# A minibinder for a Halomonadaceae nucleotidyltransferase

The binder covered a mostly helical surface near the target's C-terminus, where exposed leucine, tryptophan and isoleucine side chains lay among polar and charged ones. The target was a predicted nucleotidyltransferase from Halomonadaceae, or possibly one domain of it.

Target sequence: MSLPQIDTSQSVDLLRDALSTLQAIYLFGSQATGEANAESDVDLAILLPRPLSAAQRWALAGELAERLNREVDLVDLRQASTVLQQQVLSEGRRLWACGSEADEFELMVQSEYWDLAIQRRGLIDDIKQRGSVHGG

Starting 77-residue minibinder: PEIVVEMRNGRLRVRKLPPPSEELRREGNVVYLQFRVRGEPWELELTMPTEGISDEEAEEQARRFAEIMSRIVAHQQ

Structure prediction before any mutation:
């Protein structure tokens, strides 16, 4: 089956032109996992040193939607939850990056995700112990 | 060591490795994993806060860190 392919280069060019401090662009969701159909939204995440205002994000998403003729969800990745950050980085595809900031960000997210996994394990171990004994 | 990253629940060390070495090994709460950067062997050392992490989980996390660190090391070299 041949699915209509979105032209990610247009998205990259538009975002880079609009955002001079842009550090990275990721495609995620169904377009990145190969589960997209002709009606699927386009999920994009961008990495910036400072938060994007809601108005700026909305305007850019609208411009992207017009260019791609698809609904676009544009995520400001640094402002997203750790869960969404991990999803984007693990299941998504990096379309473009500049410098080392994207790799450093990915390390930070992986470290935070690892920290959460350890905390959950510690809680489960405490429950299993039922123990009254504390090793100092 | 070439790069050391202190984390709240562990430590990550990455260094250029002379051969030979096992690809993956574990000693208690420390996992060692070899990876390559531009064809050169490097070793990741992940120090975990407990020995209770399963071998499978520890290996999975070490490989995820190695993917990220390979790009960081390549960028610094």
């Amino acid at each position: 089956m041949s699915l209509p392919q979105i032209d990610t280069s247009q998205s990259v060019d538009l975002l880079r032109d609009a955002l001079s401090t842009l550090q990275a662009i990721y495609l995620f969701g169904s377009q990145a996992t190969g589960e997209a159909n002709a009606e699927s939204d386009v999920d994009l995440a961008i990495l910036l040193p400072r938060p994007l205002s809601a108005a700026q994000r909305w305007a850019l998403a609208g411009e992207l939607a017009e260019r791609l003729n698809r609904e676009v969800d544009l995520v400001d990745l640094r402002q997203a939850s750790t869960v969404l950050q991990q999803q984007v980085l693990s299941e998504g595809r990096r379309l473009w990056a500049c410098g080392s900031e994207a790799d450093e960000f990915e390390l930070m997210v992986q470290s935070e995700y690892w920290d959460l996994a350890i905390q959950r394990r510690g809680l489960i171990d405490d429950i299993k112990q039922r123990g009254s004994v504390h090793g100092g | 060591p070439e790069i050391v990253v202190e984390m709240r629940n562990g430590r990550l060390r990455v260094r250029k490795l002379p051969p030979p070495s096992e690809e993956l090994r574990r000693e208690g709460n420390v996992v060692y994993l070899q990876f390559r950067v531009r064809g050169e062997p490097w070793e990741l050392e992940l120090t975990m806060p407990t020995e209770g992490i399963s071998d499978e989980e520890a290996e999975e996390q070490a490989r995820r860190f190695a993917e990220i660190m390979s790009r960081i090391v390549a960028h610094q070299q």

All structures and outcomes here were computational, with a model rather than an assay deciding each verdict. In every round, a script applied swaps to the best design so far, called the parent sequence. Below, residues numbered up to 77 are the binder's, and all higher numbers are the target's.

The binder's first helix initially ran along the target from R121 to G99, with F65 against L107, Q110, S111 and W114. Its first strand and nearby loops met S111, W114, D115, I118 and R121.

## The main helix and its neighbouring loop and strand

In round 1, with G52Y and I53W, the modelled complex seemed about as tightly bound, and the parent sequence stayed. In this loop, G52's backbone hydrogen bond to target R121 gave way to Y52 resting on D125. W53 kept the isoleucine's contacts with W114 and R121 and added A117 and I118. The extra aromatic surface may merely have offset the lost bond.

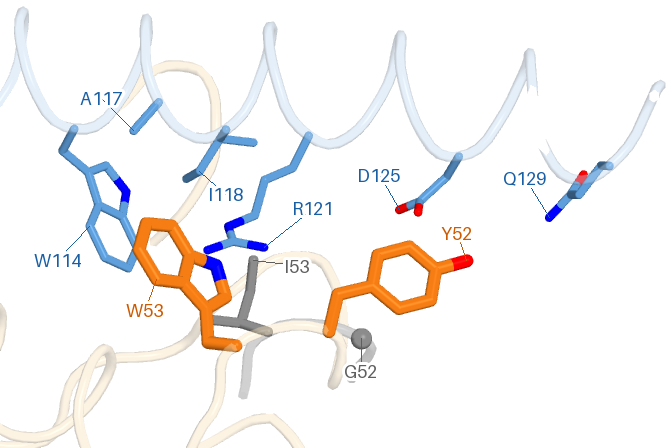
I53W and G52Y, with old side chains in gray, new ones in orange and target residues, including W114, I118, R121 and D125, in blue. Throughout, dashed lines are the polar contacts of just the one model drawn; the text counts only contacts that most of the models share.

In round 2, Q61N and H75N had essentially no effect on predicted binding and were not kept. The shorter amide at helix position 61 still hydrogen-bonded to target Q110 and touched W114. N75 traded the histidine's packing against G99 and S100 for a hydrogen bond to D103, apparently an even exchange.

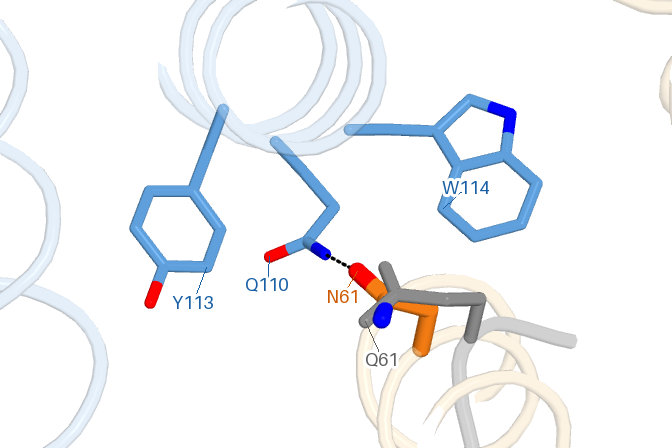
Q61N beside target Q110, Y113 and W114.

Given E57D and I68L in round 3, affinity was expected to decrease, and both were dropped. E57 had formed a salt bridge with target R121, while I68 had lain against E106, L107 and Q110. The variant could not be placed reliably, so either aspartate's shorter reach or leucine's different branching could have been responsible.

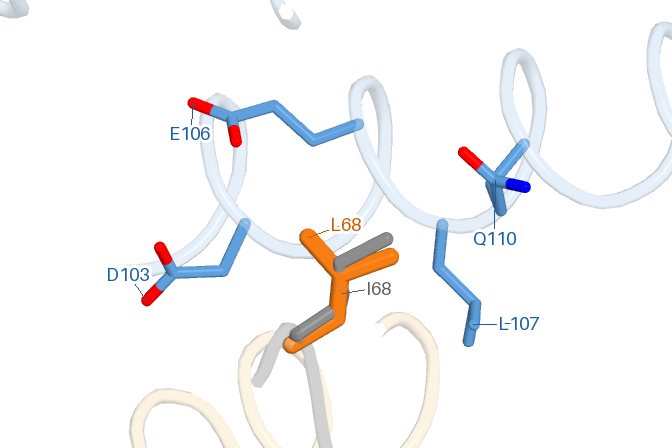
I68L near target D103, E106, L107 and Q110.

In round 4 of our computational screen, M69L and H75Y were predicted to strengthen binding, and both entered the parent sequence. Each helix position kept its partners: target L107 for L69, and G99 and S100 for Y75. Elsewhere, binder R8 and N9 switched to backbone hydrogen bonds with D115. Leucine may have offered a less flexible hydrophobic contact, but neither swap could be credited alone.

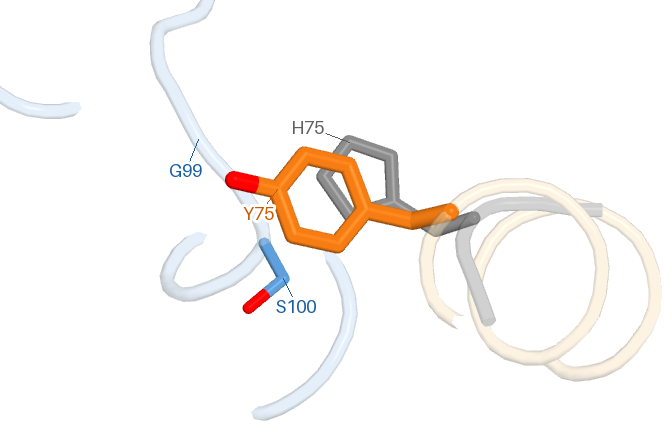
H75Y beside target G99 and S100.

With V5E and Q61N in round 5, the modelled complex seemed more loosely bound, so the parent sequence stood. V5, on the first strand, had packed against target L107, whereas E5 only grazed S111. N61 again preserved the glutamine's contacts, which cast suspicion on the charge replacing a hydrophobic side chain.

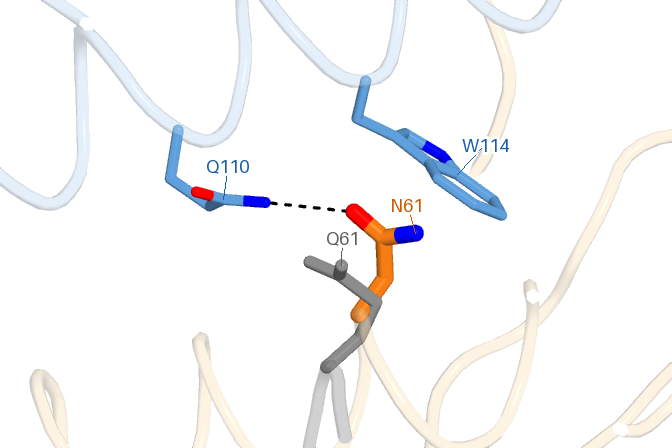
Q61N with target Q110 and W114.

In round 6, R64P and Y75D greatly weakened predicted binding and were discarded. No dependable pose emerged. R64 had leaned on target Q110, and Y75 on G99 and S100. Proline could have disrupted the binder's helix, while aspartate would have brought negative charge near the acidic D103.

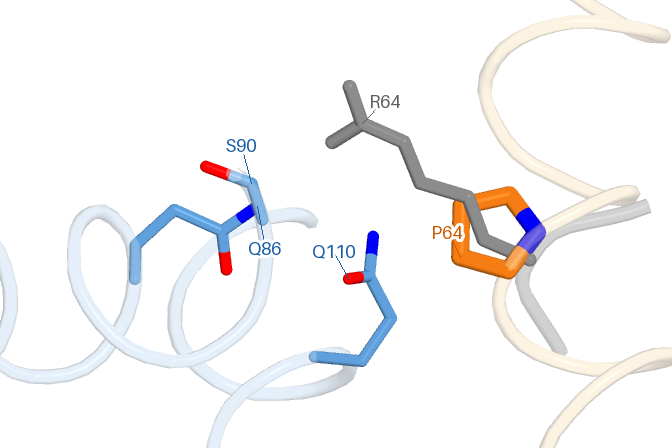
R64P near target Q86, S90 and Q110.

With I68N alone in round 7, affinity was expected to fall, and isoleucine stayed. Asparagine still reached target E106 and L107 but not Q110, which also lost its contacts with binder Q61 and R64. Together with round 3, this suggested that isoleucine's shape and hydrophobicity helped seat the middle of the helix.

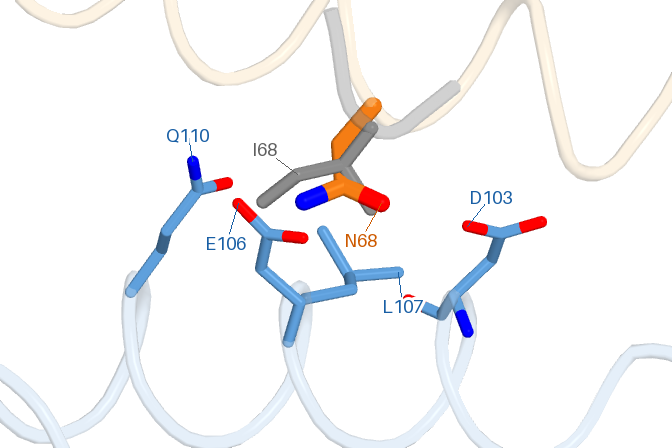
I68N among target D103, E106, L107 and Q110.

In round 8, V5E by itself was predicted to weaken binding and was not kept. The valine's contact with target L107 vanished, E5 found no lasting partner, and nearby M7 came away from S111, W114 and D115. This swap was therefore enough to account for the direction of round 5, probably because glutamate suited L107 poorly.

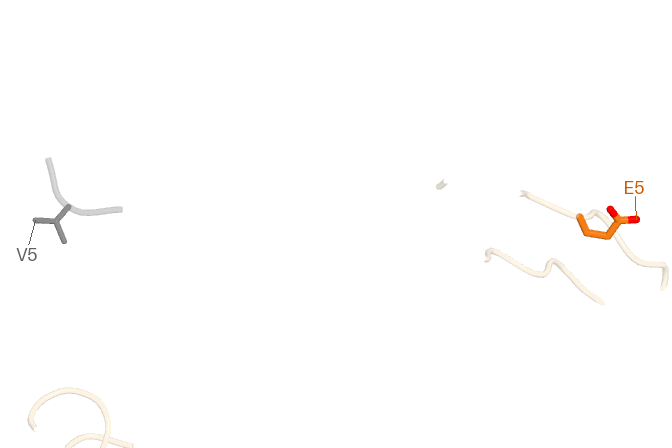
V5E, with the old binder laid onto the new pose and no target residue close enough to draw.

## The loops and the face around target W114

With E23K and G52E in round 9, the modelled complex seemed more tightly bound, and the variant became the parent sequence. Position 23 had no stable target contact before or after. E52 gave up the glycine's backbone bond to R121 and only brushed L123. Meanwhile, binder L46, M48 and E57 gained contacts with W114 as M7 lost its own. Any benefit seemed indirect, since the swapped residues' contacts did not explain it.

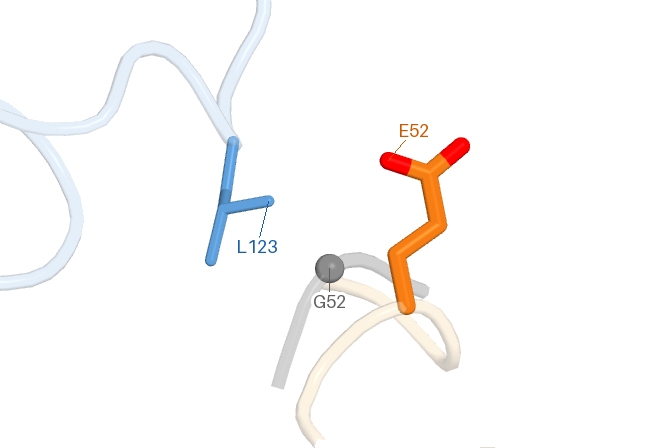
G52E near target L123.

In round 10, T50L sharply weakened predicted binding, so threonine remained. T50 had rested against target L123, but the larger leucine made no consistent contact, and binder E57 lost its hydrogen bond to W114. The small polar residue may have supported a loop shape that leucine could not.

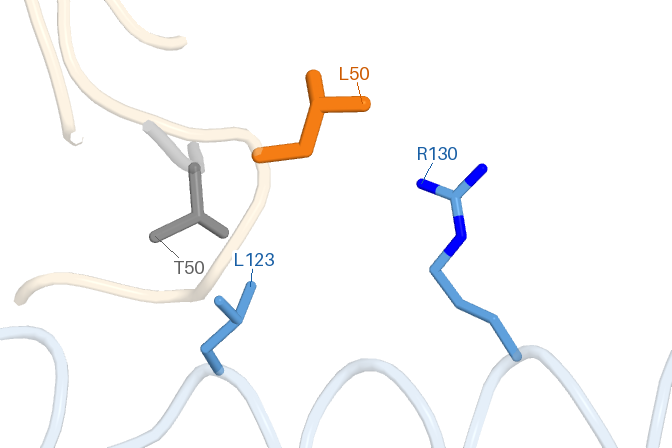
T50L near target L123 and R130.

Given I53M, R64K and F65V in round 11, affinity was expected to drop steeply, and all were rejected. The model could not settle on a pose. I53 had covered target W114 and I118, R64 had touched Q110, and F65 had spanned L107, Q110, S111 and W114. Shrinking that central ring to valine was a plausible cause, though it was not tested separately.

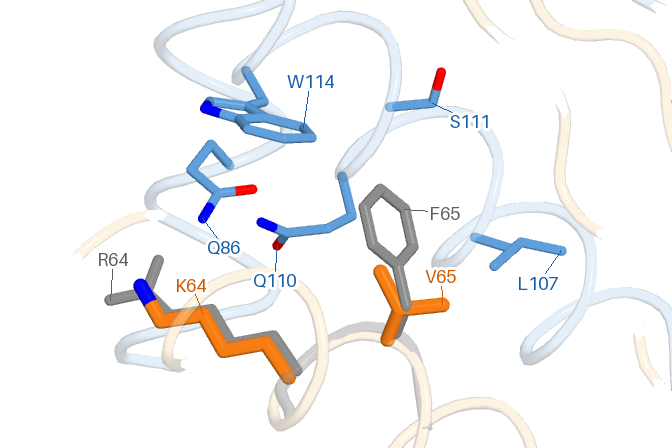
F65V and R64K, with the variant laid onto the earlier pose beside target L107, Q110, S111 and W114.

## The second strand and target L107

In round 12, L12M was predicted to strengthen binding and joined the parent sequence. Leucine, on the second strand, had scarcely reached target L107, whereas methionine packed against it. With no other contact changes noted, the longer hydrophobic side chain probably helped by closing a gap.

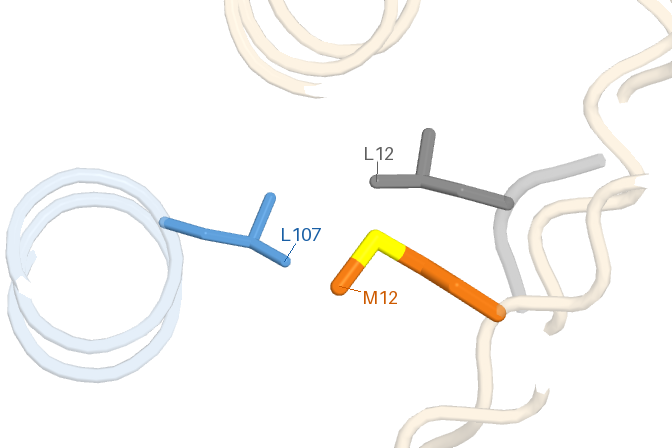
L12M beside target L107.

With M12F, P19S and Q34E in round 13, the modelled complex seemed more tightly bound still, and all three were carried forward. F12 covered target S111 as well as L107, while positions 19 and 34 had no persistent target contact in either form. The pose shifted: binder M7 moved from S111 to E104 and L107, V5 left L107, N9 lost a hydrogen bond to D115, and R8 gained one to S111. The broader ring was a likely contributor, but its effect was not isolated.

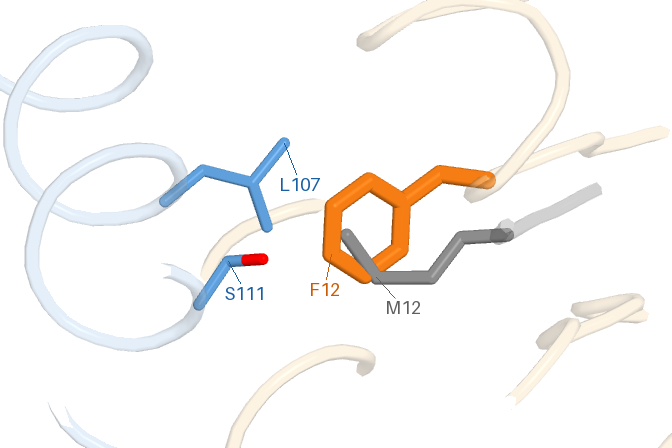
M12F against target L107 and S111.

## The polar edges and the main helix

In round 14, Y75H had no appreciable effect on predicted binding, and tyrosine stayed. Both rings lay against target G99 and S100. This hinted that M69L had mattered more in round 4, although the parent sequence had changed since then.

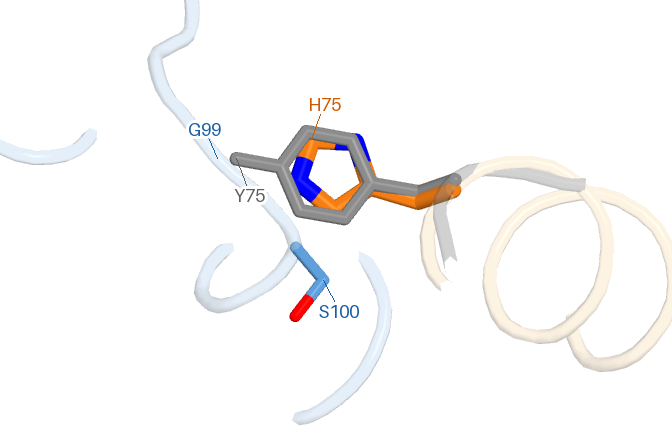
Y75H beside target G99 and S100.

With R8E, R11N and R71M in round 15, affinity was expected to fall heavily, and none was kept. R8 and R11 had both hydrogen-bonded to target S111 and formed salt bridges with E112 and D115, respectively. R71 had paired with D103 and E106, despite lying near the positive R94. No trustworthy pose remained, plausibly because three positive charges were removed from an acidic surface and a negative one added.

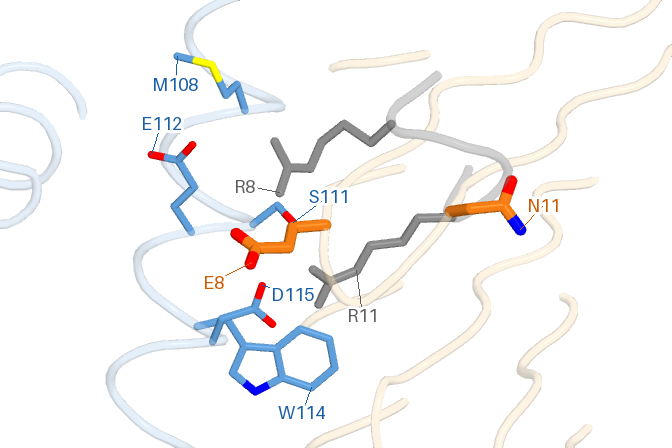
R8E and R11N, with the variant laid onto the earlier pose near target S111, E112 and D115.

In round 16, Q61M, F65K and Y75D were predicted to weaken binding severely, leaving the parent sequence unchanged. Q61 had touched target W114, F65 had filled the space between L107 and W114, and Y75 had covered G99 and S100. The variant's placement was too uncertain to assign blame, but lysine would have put a charge in the hydrophobic centre, and aspartate another near D103.

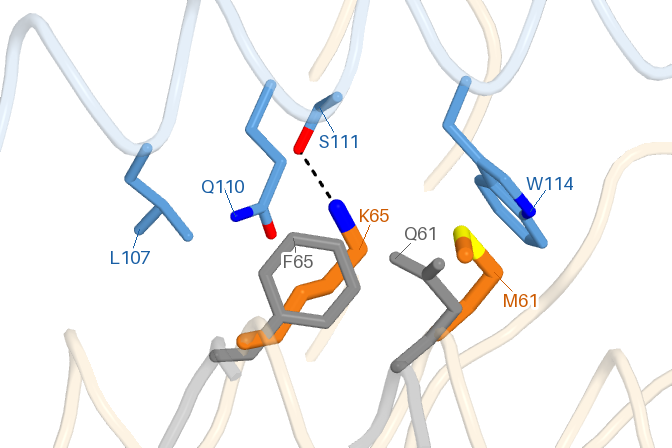
F65K and Q61M near target L107, Q110, S111 and W114.

## What the target surface favored

The best design came from round 13. It had a confidently modelled interface and far better predicted binding than the start, and carried L12F, P19S, E23K, Q34E, G52E, M69L and H75Y.

Final sequence: PEIVVEMRNGRFRVRKLPSPSEKLRREGNVVYLEFRVRGEPWELELTMPTEEISDEEAEEQARRFAEILSRIVAYQQ

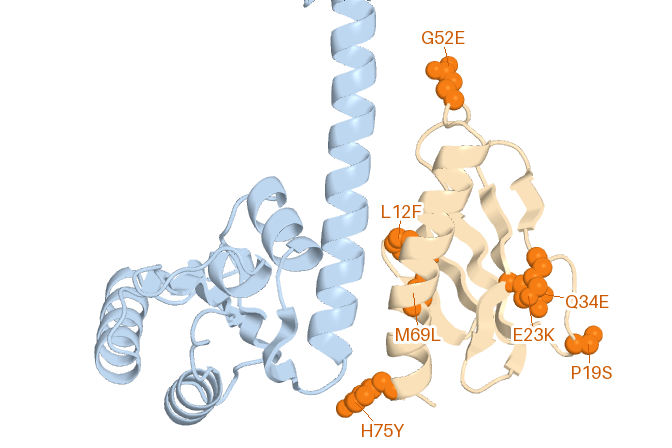
The whole final complex, with the target in pale blue, the binder in pale orange and side chains differing from the start as orange spheres.

The predictions favored hydrophobic cover for target L107, supplied by binder M7, F12, F65, I68 and L69, with a long or aromatic side chain at position 12. Target W114 and I118 were covered by M48, P49 and I53, with F65 bridging to W114. Around this core, the favored designs offered arginines at 8, 11 and 71 to the target's acids, and glutamate at 57 to R121 and W114. Position 75 accepted either tyrosine or histidine.

On their own, glutamate at 5, asparagine at 68 and especially leucine at 50 each lowered predicted affinity. Replacing F65, removing the arginines, or introducing proline at 64 or aspartate at 75 also looked best avoided, though these appeared only in combined swaps.